# Stepwise replacements in a nanobody against a YdhG-like domain-containing protein

Target, the YdhG-like domain-containing protein from Bacteroidia bacterium (possibly one domain of it): MNEKITDYIKNAPPGHREILEVLRGLILETVEGVVEEYKWRRPVFVKGSEFAYLRDASKHVALGFYKGHLLEDQKGLLEGEGIEMRHIKFHKLEDIDREQLKKWIAAASLG

Starting nanobody, with residues numbered sequentially along the chain: QVQLQESGGGLEQPGGSLRLSCATSGVSSGFFVMGWYRQAPGKQRELVATFIARKYPDYADFVEGRFTISRDNAKNTVYLQMNGLRPEDTAVYYCHAIALGSTSNPLKSYWGQGTQVTVSS

Predicted complex (target, then binder):
């Protein structure tokens, strides 16, 4: 476990902390050999290249994908105006769809 | 129905040890996150230790290596071994768990009723 990421999560507001813990756990569980890095003032996850990040914003937590445009998103849950990067926002723990996120995390880690 | 039952609290002297247990029931698939929070009088509830994704232990800075979280997956029980107790460790300790979601149900957080730990001065 990367200590700087642990500190980032510990210092988050209580409601955001639970969300961040679950999201971190999903990435670690889903991607074998994933490397955790703290850069650009946020948790970043690497498998070959950077594929995901976590961001604690004032009103939500974000899980972002650097090549998010390649992910299947039939429900239109991914946000972002850029060419490649997409993210999804969480306001409460029950916003997390574990099965959907594992699919996106796995796909993003490949490429 | 989900239940979290803490035990092992009590009165101890500085430098002493206690082992907290949290037995869980009502979820056959288990919990994704399990851990301990504490709340001293007049203070906000704060994280002590957690297991993320069933196997990654994480600790608050104030633990300073004195506490160890462990898990018995067969019993769906999480433990907190507390060594080197100090008066500032006096608090109610709460078991916390986040259940694995299903395809039709979102993740949900659960709390125990708390167990009192008192460290005399």

Every structure and every effect described here is computed; no binding has been measured.

1. The first step makes the replacement p.Asp58Val, and the predicted affinity goes up. Residue 58 lies in the second complementarity-determining loop (CDR2) of the nanobody. In the starting model, Asp58 hydrogen-bonds to Thr6 of the target and also rests against it. Val58 gives up the hydrogen bond but stays in contact with the same threonine. The gain therefore comes despite the loss of a polar interaction. A likely reason is that valine, being uncharged, avoids the cost of stripping water from a carboxylate as the surfaces close. The variant becomes the baseline.

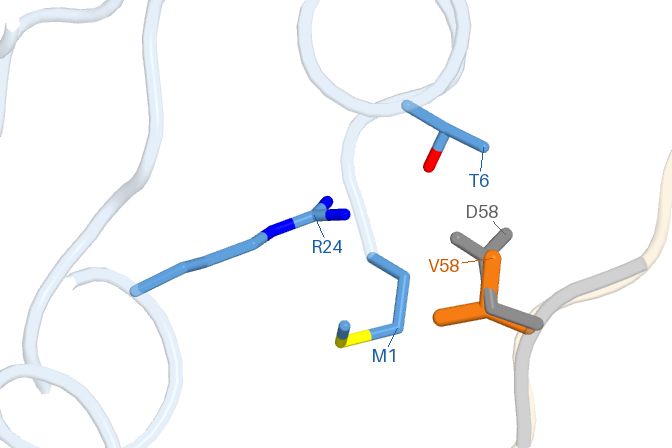
Close-up of p.Asp58Val, with the old side chain in gray, the new one in orange and the target residues Met1, Thr6 and Arg24 in blue. In every panel, a dashed line is a polar contact in that particular model; the discussion ignores those that don't recur across predictions.

2. The second step tries p.Ile52Tyr, also in CDR2; binding to the target drops, according to the model. In the baseline, Ile52 lies against Glu21 of the target. Tyr52 reaches further, touching Met1 and Arg24 as well as Glu21. The cost appears elsewhere: the binder's Phe32, in CDR1, leaves Val22, Gly25 and Leu26 of the target and settles against Arg98 instead. The larger ring probably crowds this part of the interface, so that its own new contacts do not repay what Phe32 loses. The baseline keeps Ile52.

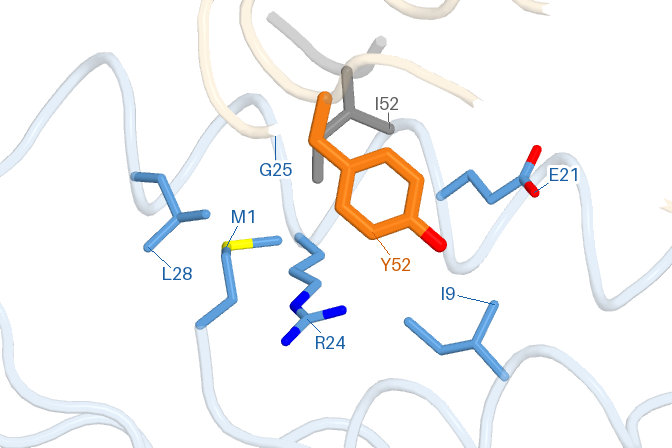
Close-up of p.Ile52Tyr, with the target residues Met1, Ile9, Glu21, Arg24, Gly25 and Leu28.

3. Against the target, the p.Ile98Trp variant is predicted to perform far worse than the baseline. Residue 98 belongs to CDR3, where the isoleucine sits against Glu18, Val22 and Leu93 of the target, a largely hydrophobic setting. For the tryptophan variant the model does not settle on a trustworthy binding pose, so no new contacts can be described. Tryptophan is also hydrophobic, which suggests that size is the difficulty: the space that holds isoleucine may be too small for a double ring. The baseline is unchanged.

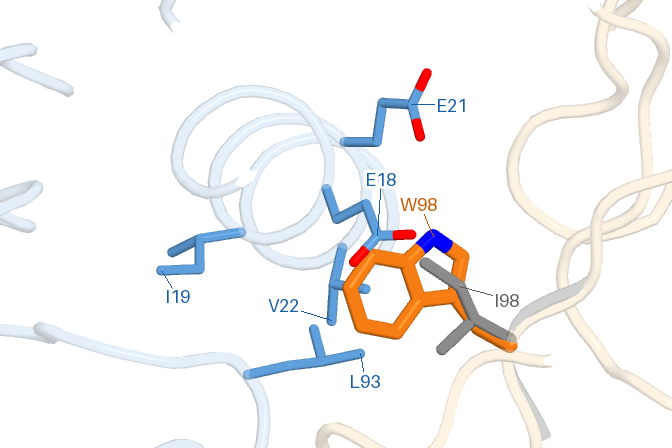
Close-up of p.Ile98Trp, the variant laid onto the earlier design's pose, with the target residues Glu18, Ile19, Glu21, Val22 and Leu93.

4. The effect of p.Gly101Ser on binding, judged against the baseline, is predicted to be neutral. Gly101 is another CDR3 residue, but it makes only a slight contact with Arg98 of the target. Ser101 makes no lasting contact with the target at all. Since so little is at stake before the replacement, a small hydroxyl group has little to gain or lose here. The glycine stays in the baseline.

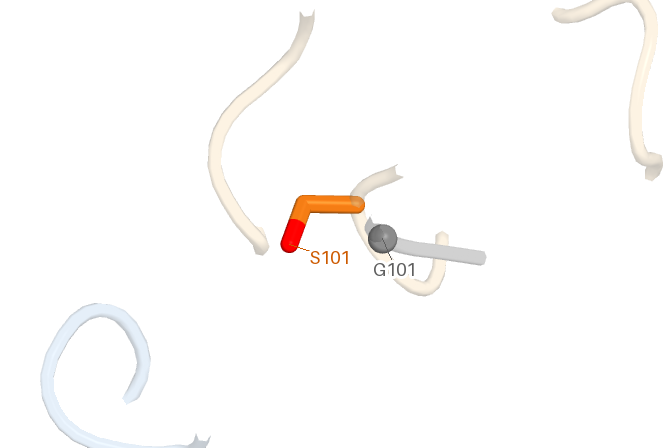
Close-up of p.Gly101Ser, where no target residue is close enough to be drawn.

5. With p.Lys108Arg, the predicted affinity is retained from the baseline. Lys108, in CDR3, grazes Leu93 of the target. Arg108 grazes Leu93 and the neighboring Glu94, and neither contact is substantial. The replacement preserves the positive charge, which probably explains why so little changes, even with an acidic target residue close by. The lysine remains in the baseline.

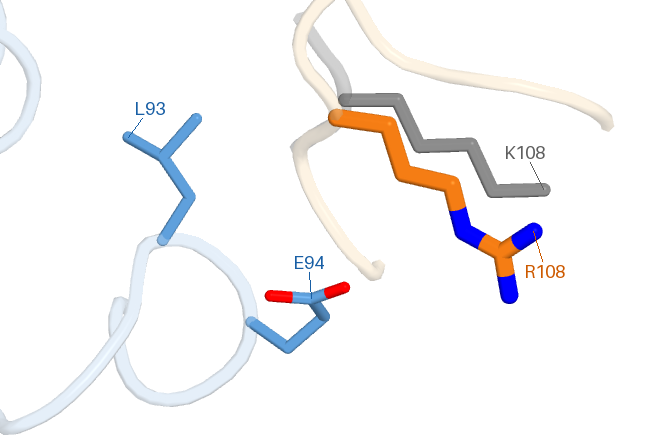
Close-up of p.Lys108Arg, with the target residues Leu93 and Glu94.

6. The replacement p.Pro57Glu is expected to leave the complex with the target unchanged. Pro57 is a CDR2 residue at the margin of the interface, in light contact with Met1 of the target. Glu57 has the same light contact and nothing more. The new negative charge apparently lies too far from the target to matter much in either direction. The baseline keeps its proline.

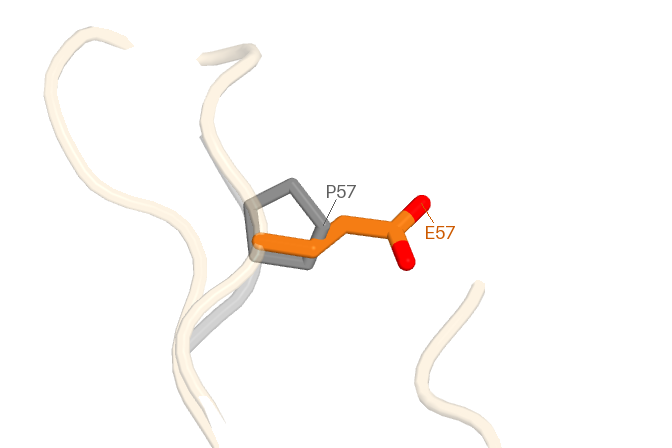
Close-up of p.Pro57Glu, where no target residue is close enough to be drawn.

7. The next step introduces p.Tyr56Glu, and the predicted affinity falls sharply. Tyr56, in CDR2, lies against Met1 and Leu28 of the target, two hydrophobic side chains. Glu56 loses Leu28 altogether and keeps only a faint contact with Met1, while the binder's Phe32 moves onto Arg98 of the target. The plain inference is that a charged carboxylate cannot replace an aromatic ring against methionine and leucine. The baseline retains Tyr56.

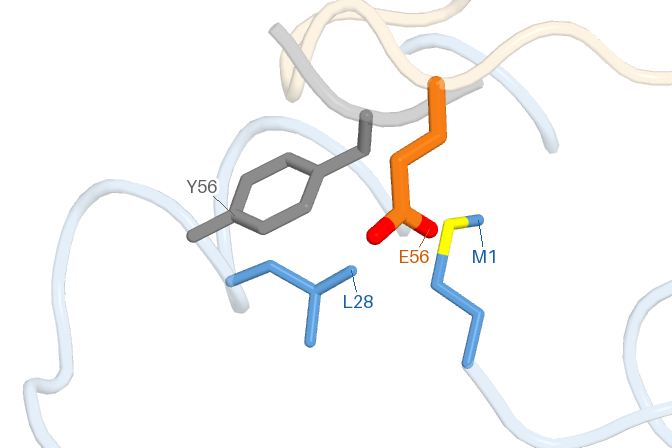
Close-up of p.Tyr56Glu, with the target residues Met1 and Leu28.

8. This step tries two replacements together, p.Pro57Val + p.Pro106Lys; binding to the target rises, according to the model. Val57, in CDR2, has the same light contact with Met1 of the target as the proline before it. In CDR3, Pro106 lies against Glu94 of the target, and Lys106 keeps that contact while bringing a positive charge close to an acidic residue. One interaction is lost, the salt bridge between the binder's Asp61 and Lys10 of the target. The attraction between lysine and glutamate may contribute to the gain, but neither replacement is tested alone, so the credit cannot be divided. The pair enters the baseline.

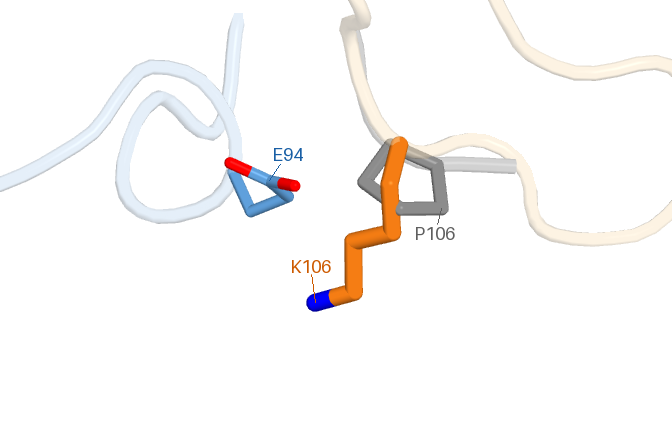
Close-up of p.Pro106Lys, with the target residue Glu94.

9. Against the target, the p.Ala53Gly variant is predicted to perform on par with the baseline. Ala53, in CDR2, touches Gly25 and Glu29 of the target. Gly53, with no side chain, loses Gly25 and barely reaches Glu29. Elsewhere the model shows compensation: Val58 of the binder gains contact with Met1 of the target, and the salt bridge between the binder's Asp61 and the target's Lys10 returns. These gains may offset the lost methyl group. The alanine stays in the baseline.

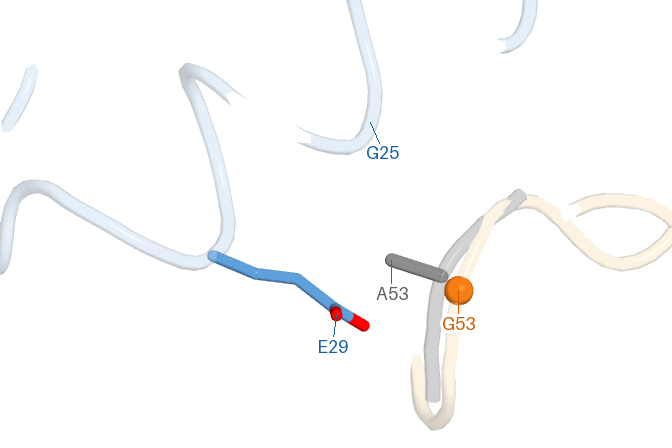
Close-up of p.Ala53Gly, with the target residues Gly25 and Glu29.

10. The effect of p.Ile98Thr on binding, judged against the baseline, is predicted to be neutral. This step returns to the CDR3 position where isoleucine meets Glu18, Val22 and Leu93 of the target. Thr98 keeps only Val22. Two neighboring binder residues also lose contacts, His96 with Glu18 and Leu107 with Val22. Such losses would suggest a weaker complex, so the contacts do not explain the result. Threonine is compact and branched like isoleucine, which may be part of the reason it is tolerated. Ile98 remains in the baseline.

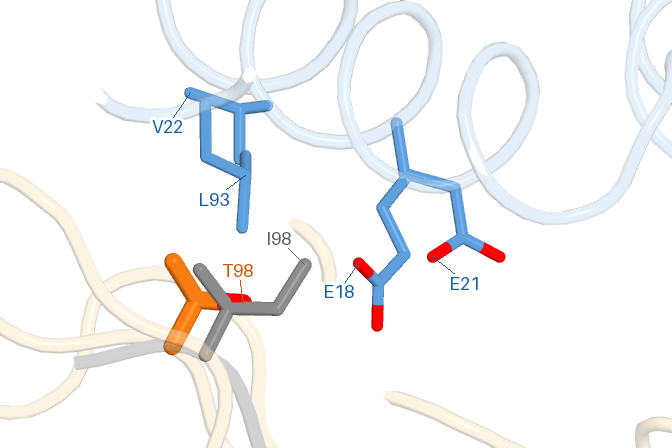
Close-up of p.Ile98Thr, with the target residues Glu18, Glu21, Val22 and Leu93.

11. With p.Val33Thr, the predicted affinity is diminished relative to the baseline. Val33 lies in CDR1 and rests against Glu21 of the target. Thr33 is nearly the same size, yet its contact with Glu21 thins to almost nothing. Because the two side chains differ mainly in polarity, the likely cause is the exchange of a hydrophobic methyl group for a hydroxyl that finds no recorded hydrogen bond with the target. The baseline keeps the valine.

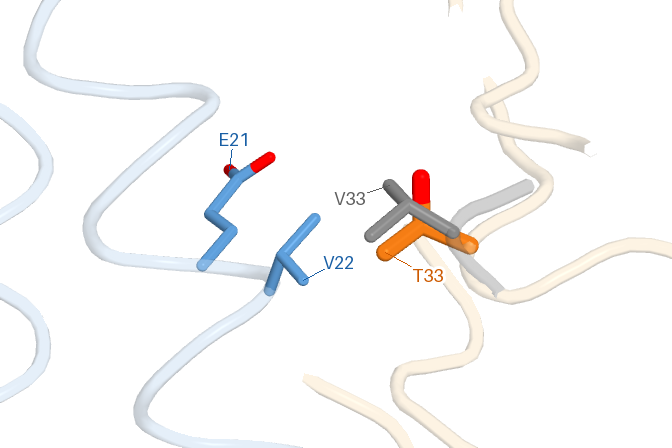
Close-up of p.Val33Thr, with the target residues Glu21 and Val22.

12. The replacement p.Ile98Gln is expected to weaken the complex with the target considerably. The isoleucine contacts at stake are again those with Glu18, Val22 and Leu93 of the target. With glutamine in CDR3, the model yields no binding pose that can be relied on, so the fate of each contact is unknown. Glutamine is longer than isoleucine or threonine and ends in a polar amide, a poor match for valine and leucine. Ile98 stays in the baseline.

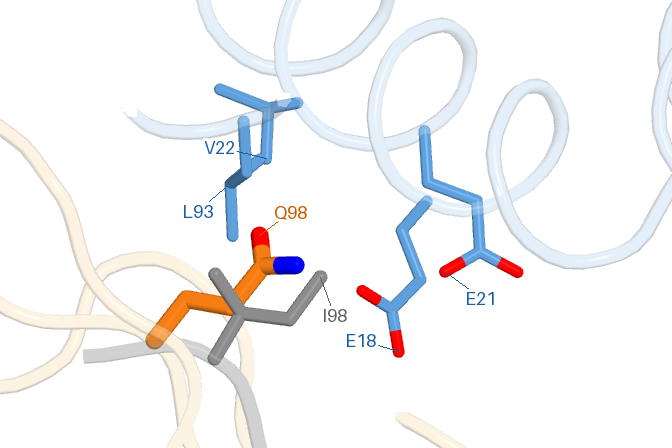
Close-up of p.Ile98Gln, with the target residues Glu18, Glu21, Val22 and Leu93.

13. This step makes p.Tyr56Phe, and the predicted affinity stays level. Phe56, in CDR2, holds the same two target residues as the tyrosine, Met1 and Leu28. The binder's Ile52 also gains contact with Glu21 of the target. The replacement removes only a hydroxyl group and leaves the aromatic ring, which appears to be the part that matters against these hydrophobic neighbors. The tyrosine stays in the baseline.

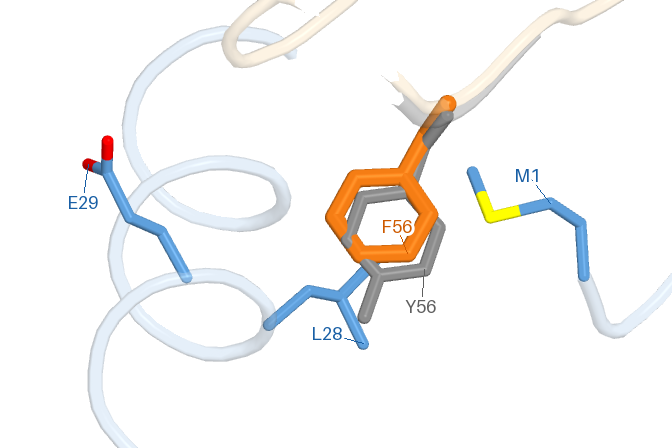
Close-up of p.Tyr56Phe, with the target residues Met1, Leu28 and Glu29.

14. The next step tries p.Ile52Lys; binding to the target drops steeply, according to the model. In the current baseline, Ile52 of CDR2 touches Met1, Arg24 and Gly25 of the target. With lysine there, no dependable pose emerges, and the new contacts cannot be read. A plausible reason is that the replacement puts a positive charge close to Arg24, which is itself positive, and removes a hydrophobic side chain. The baseline is unchanged.

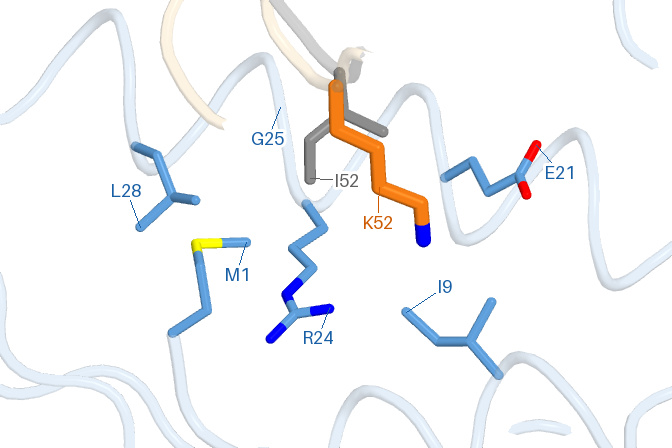
Close-up of p.Ile52Lys, the variant laid onto the earlier design's pose, with the target residues Met1, Ile9, Glu21, Arg24, Gly25 and Leu28.

15. Against the target, the p.Ile52Leu variant is predicted to perform better than the baseline. Leu52 keeps the contact with Arg24 of the target, gains Glu21, and gives up Met1 and Gly25. The count of neighbors does not grow, so the contacts alone do not account for the improvement. Leucine has the same size and hydrophobic character as isoleucine but branches one carbon further out, and this may suit the site slightly better. The variant becomes the baseline.

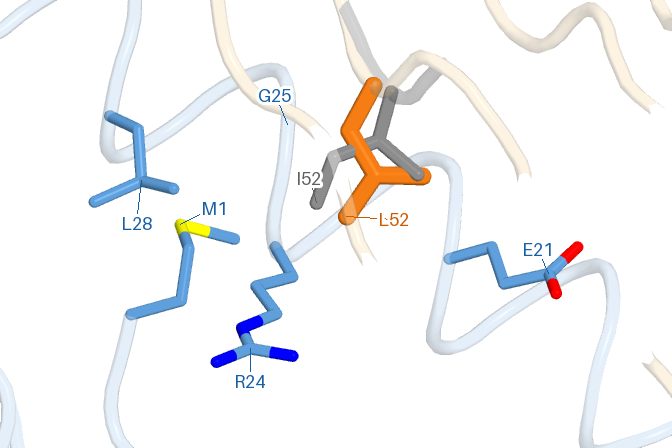
Close-up of p.Ile52Leu, with the target residues Met1, Glu21, Arg24, Gly25 and Leu28.

16. The effect of p.Tyr56Phe on binding, now judged against the baseline with Leu52, is predicted to be neutral. Here Tyr56 touches Met1 and Leu28 of the target and also hydrogen-bonds to the backbone of Leu28. Phe56 keeps both contacts and loses the hydrogen bond. That bond therefore seems to add little to the predicted affinity, perhaps because the hydroxyl group gives up water to form it. The baseline retains the tyrosine.

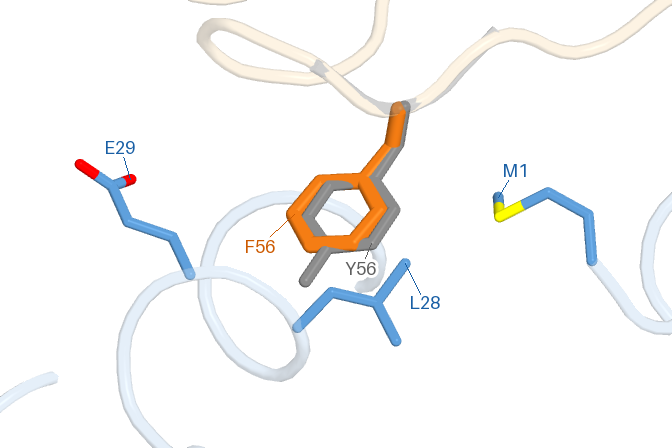
Close-up of p.Tyr56Phe in the later baseline, with the target residues Met1, Leu28 and Glu29.

The best design is the baseline left after the last step. It carries p.Ile52Leu + p.Pro57Val + p.Asp58Val + p.Pro106Lys, and its predicted binding is far better than that of the starting nanobody.

Best design: QVQLQESGGGLEQPGGSLRLSCATSGVSSGFFVMGWYRQAPGKQRELVATFLARKYVVYADFVEGRFTISRDNAKNTVYLQMNGLRPEDTAVYYCHAIALGSTSNKLKSYWGQGTQVTVSS

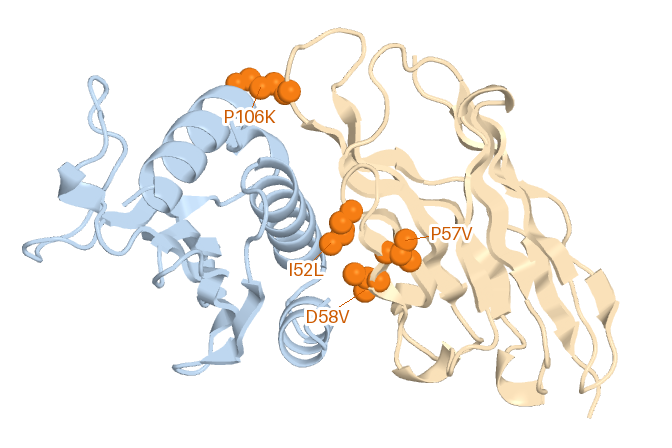
The whole final complex, with the target in pale blue, the binder in pale orange and the side chains that differ from the start shown as orange spheres.

What this target wants from a binder, as far as the predictions show, is a mostly hydrophobic surface of well-judged size, with polar groups at selected points. In CDR3, position 98 faces Glu18, Val22 and Leu93 of the target and favors a compact, branched side chain: isoleucine and threonine are predicted to be equivalent, whereas tryptophan and glutamine are strongly disfavored. In CDR2, position 52 favors a medium-sized aliphatic residue, with leucine ahead of isoleucine, tyrosine worse than isoleucine, and lysine much worse. Position 56 needs an aromatic ring against Met1 and Leu28; its hydroxyl group is dispensable, but a negative charge there is very costly. Valine is preferred to aspartate at position 58, beside Thr6, and to threonine at position 33 in CDR1, beside Glu21.

Other positions are more permissive. Alanine and glycine are equivalent at position 53, and the single replacements tried at positions 101 and 108 change little. Lysine at position 106, near the acidic Glu94, is a reasonable choice, but its benefit is predicted only together with valine at position 57. In the final model, His96 and Ser109 of the binder hydrogen-bond to Glu18 of the target, and Tyr37 to Arg17 and Glu21. None of these three is varied, so their importance remains untested. The predictions favor keeping the hydrophobic core at positions 33, 52, 56 and 98, avoiding charge at positions 52 and 56 and oversized or long polar side chains at position 98, and exploring further changes at the margins.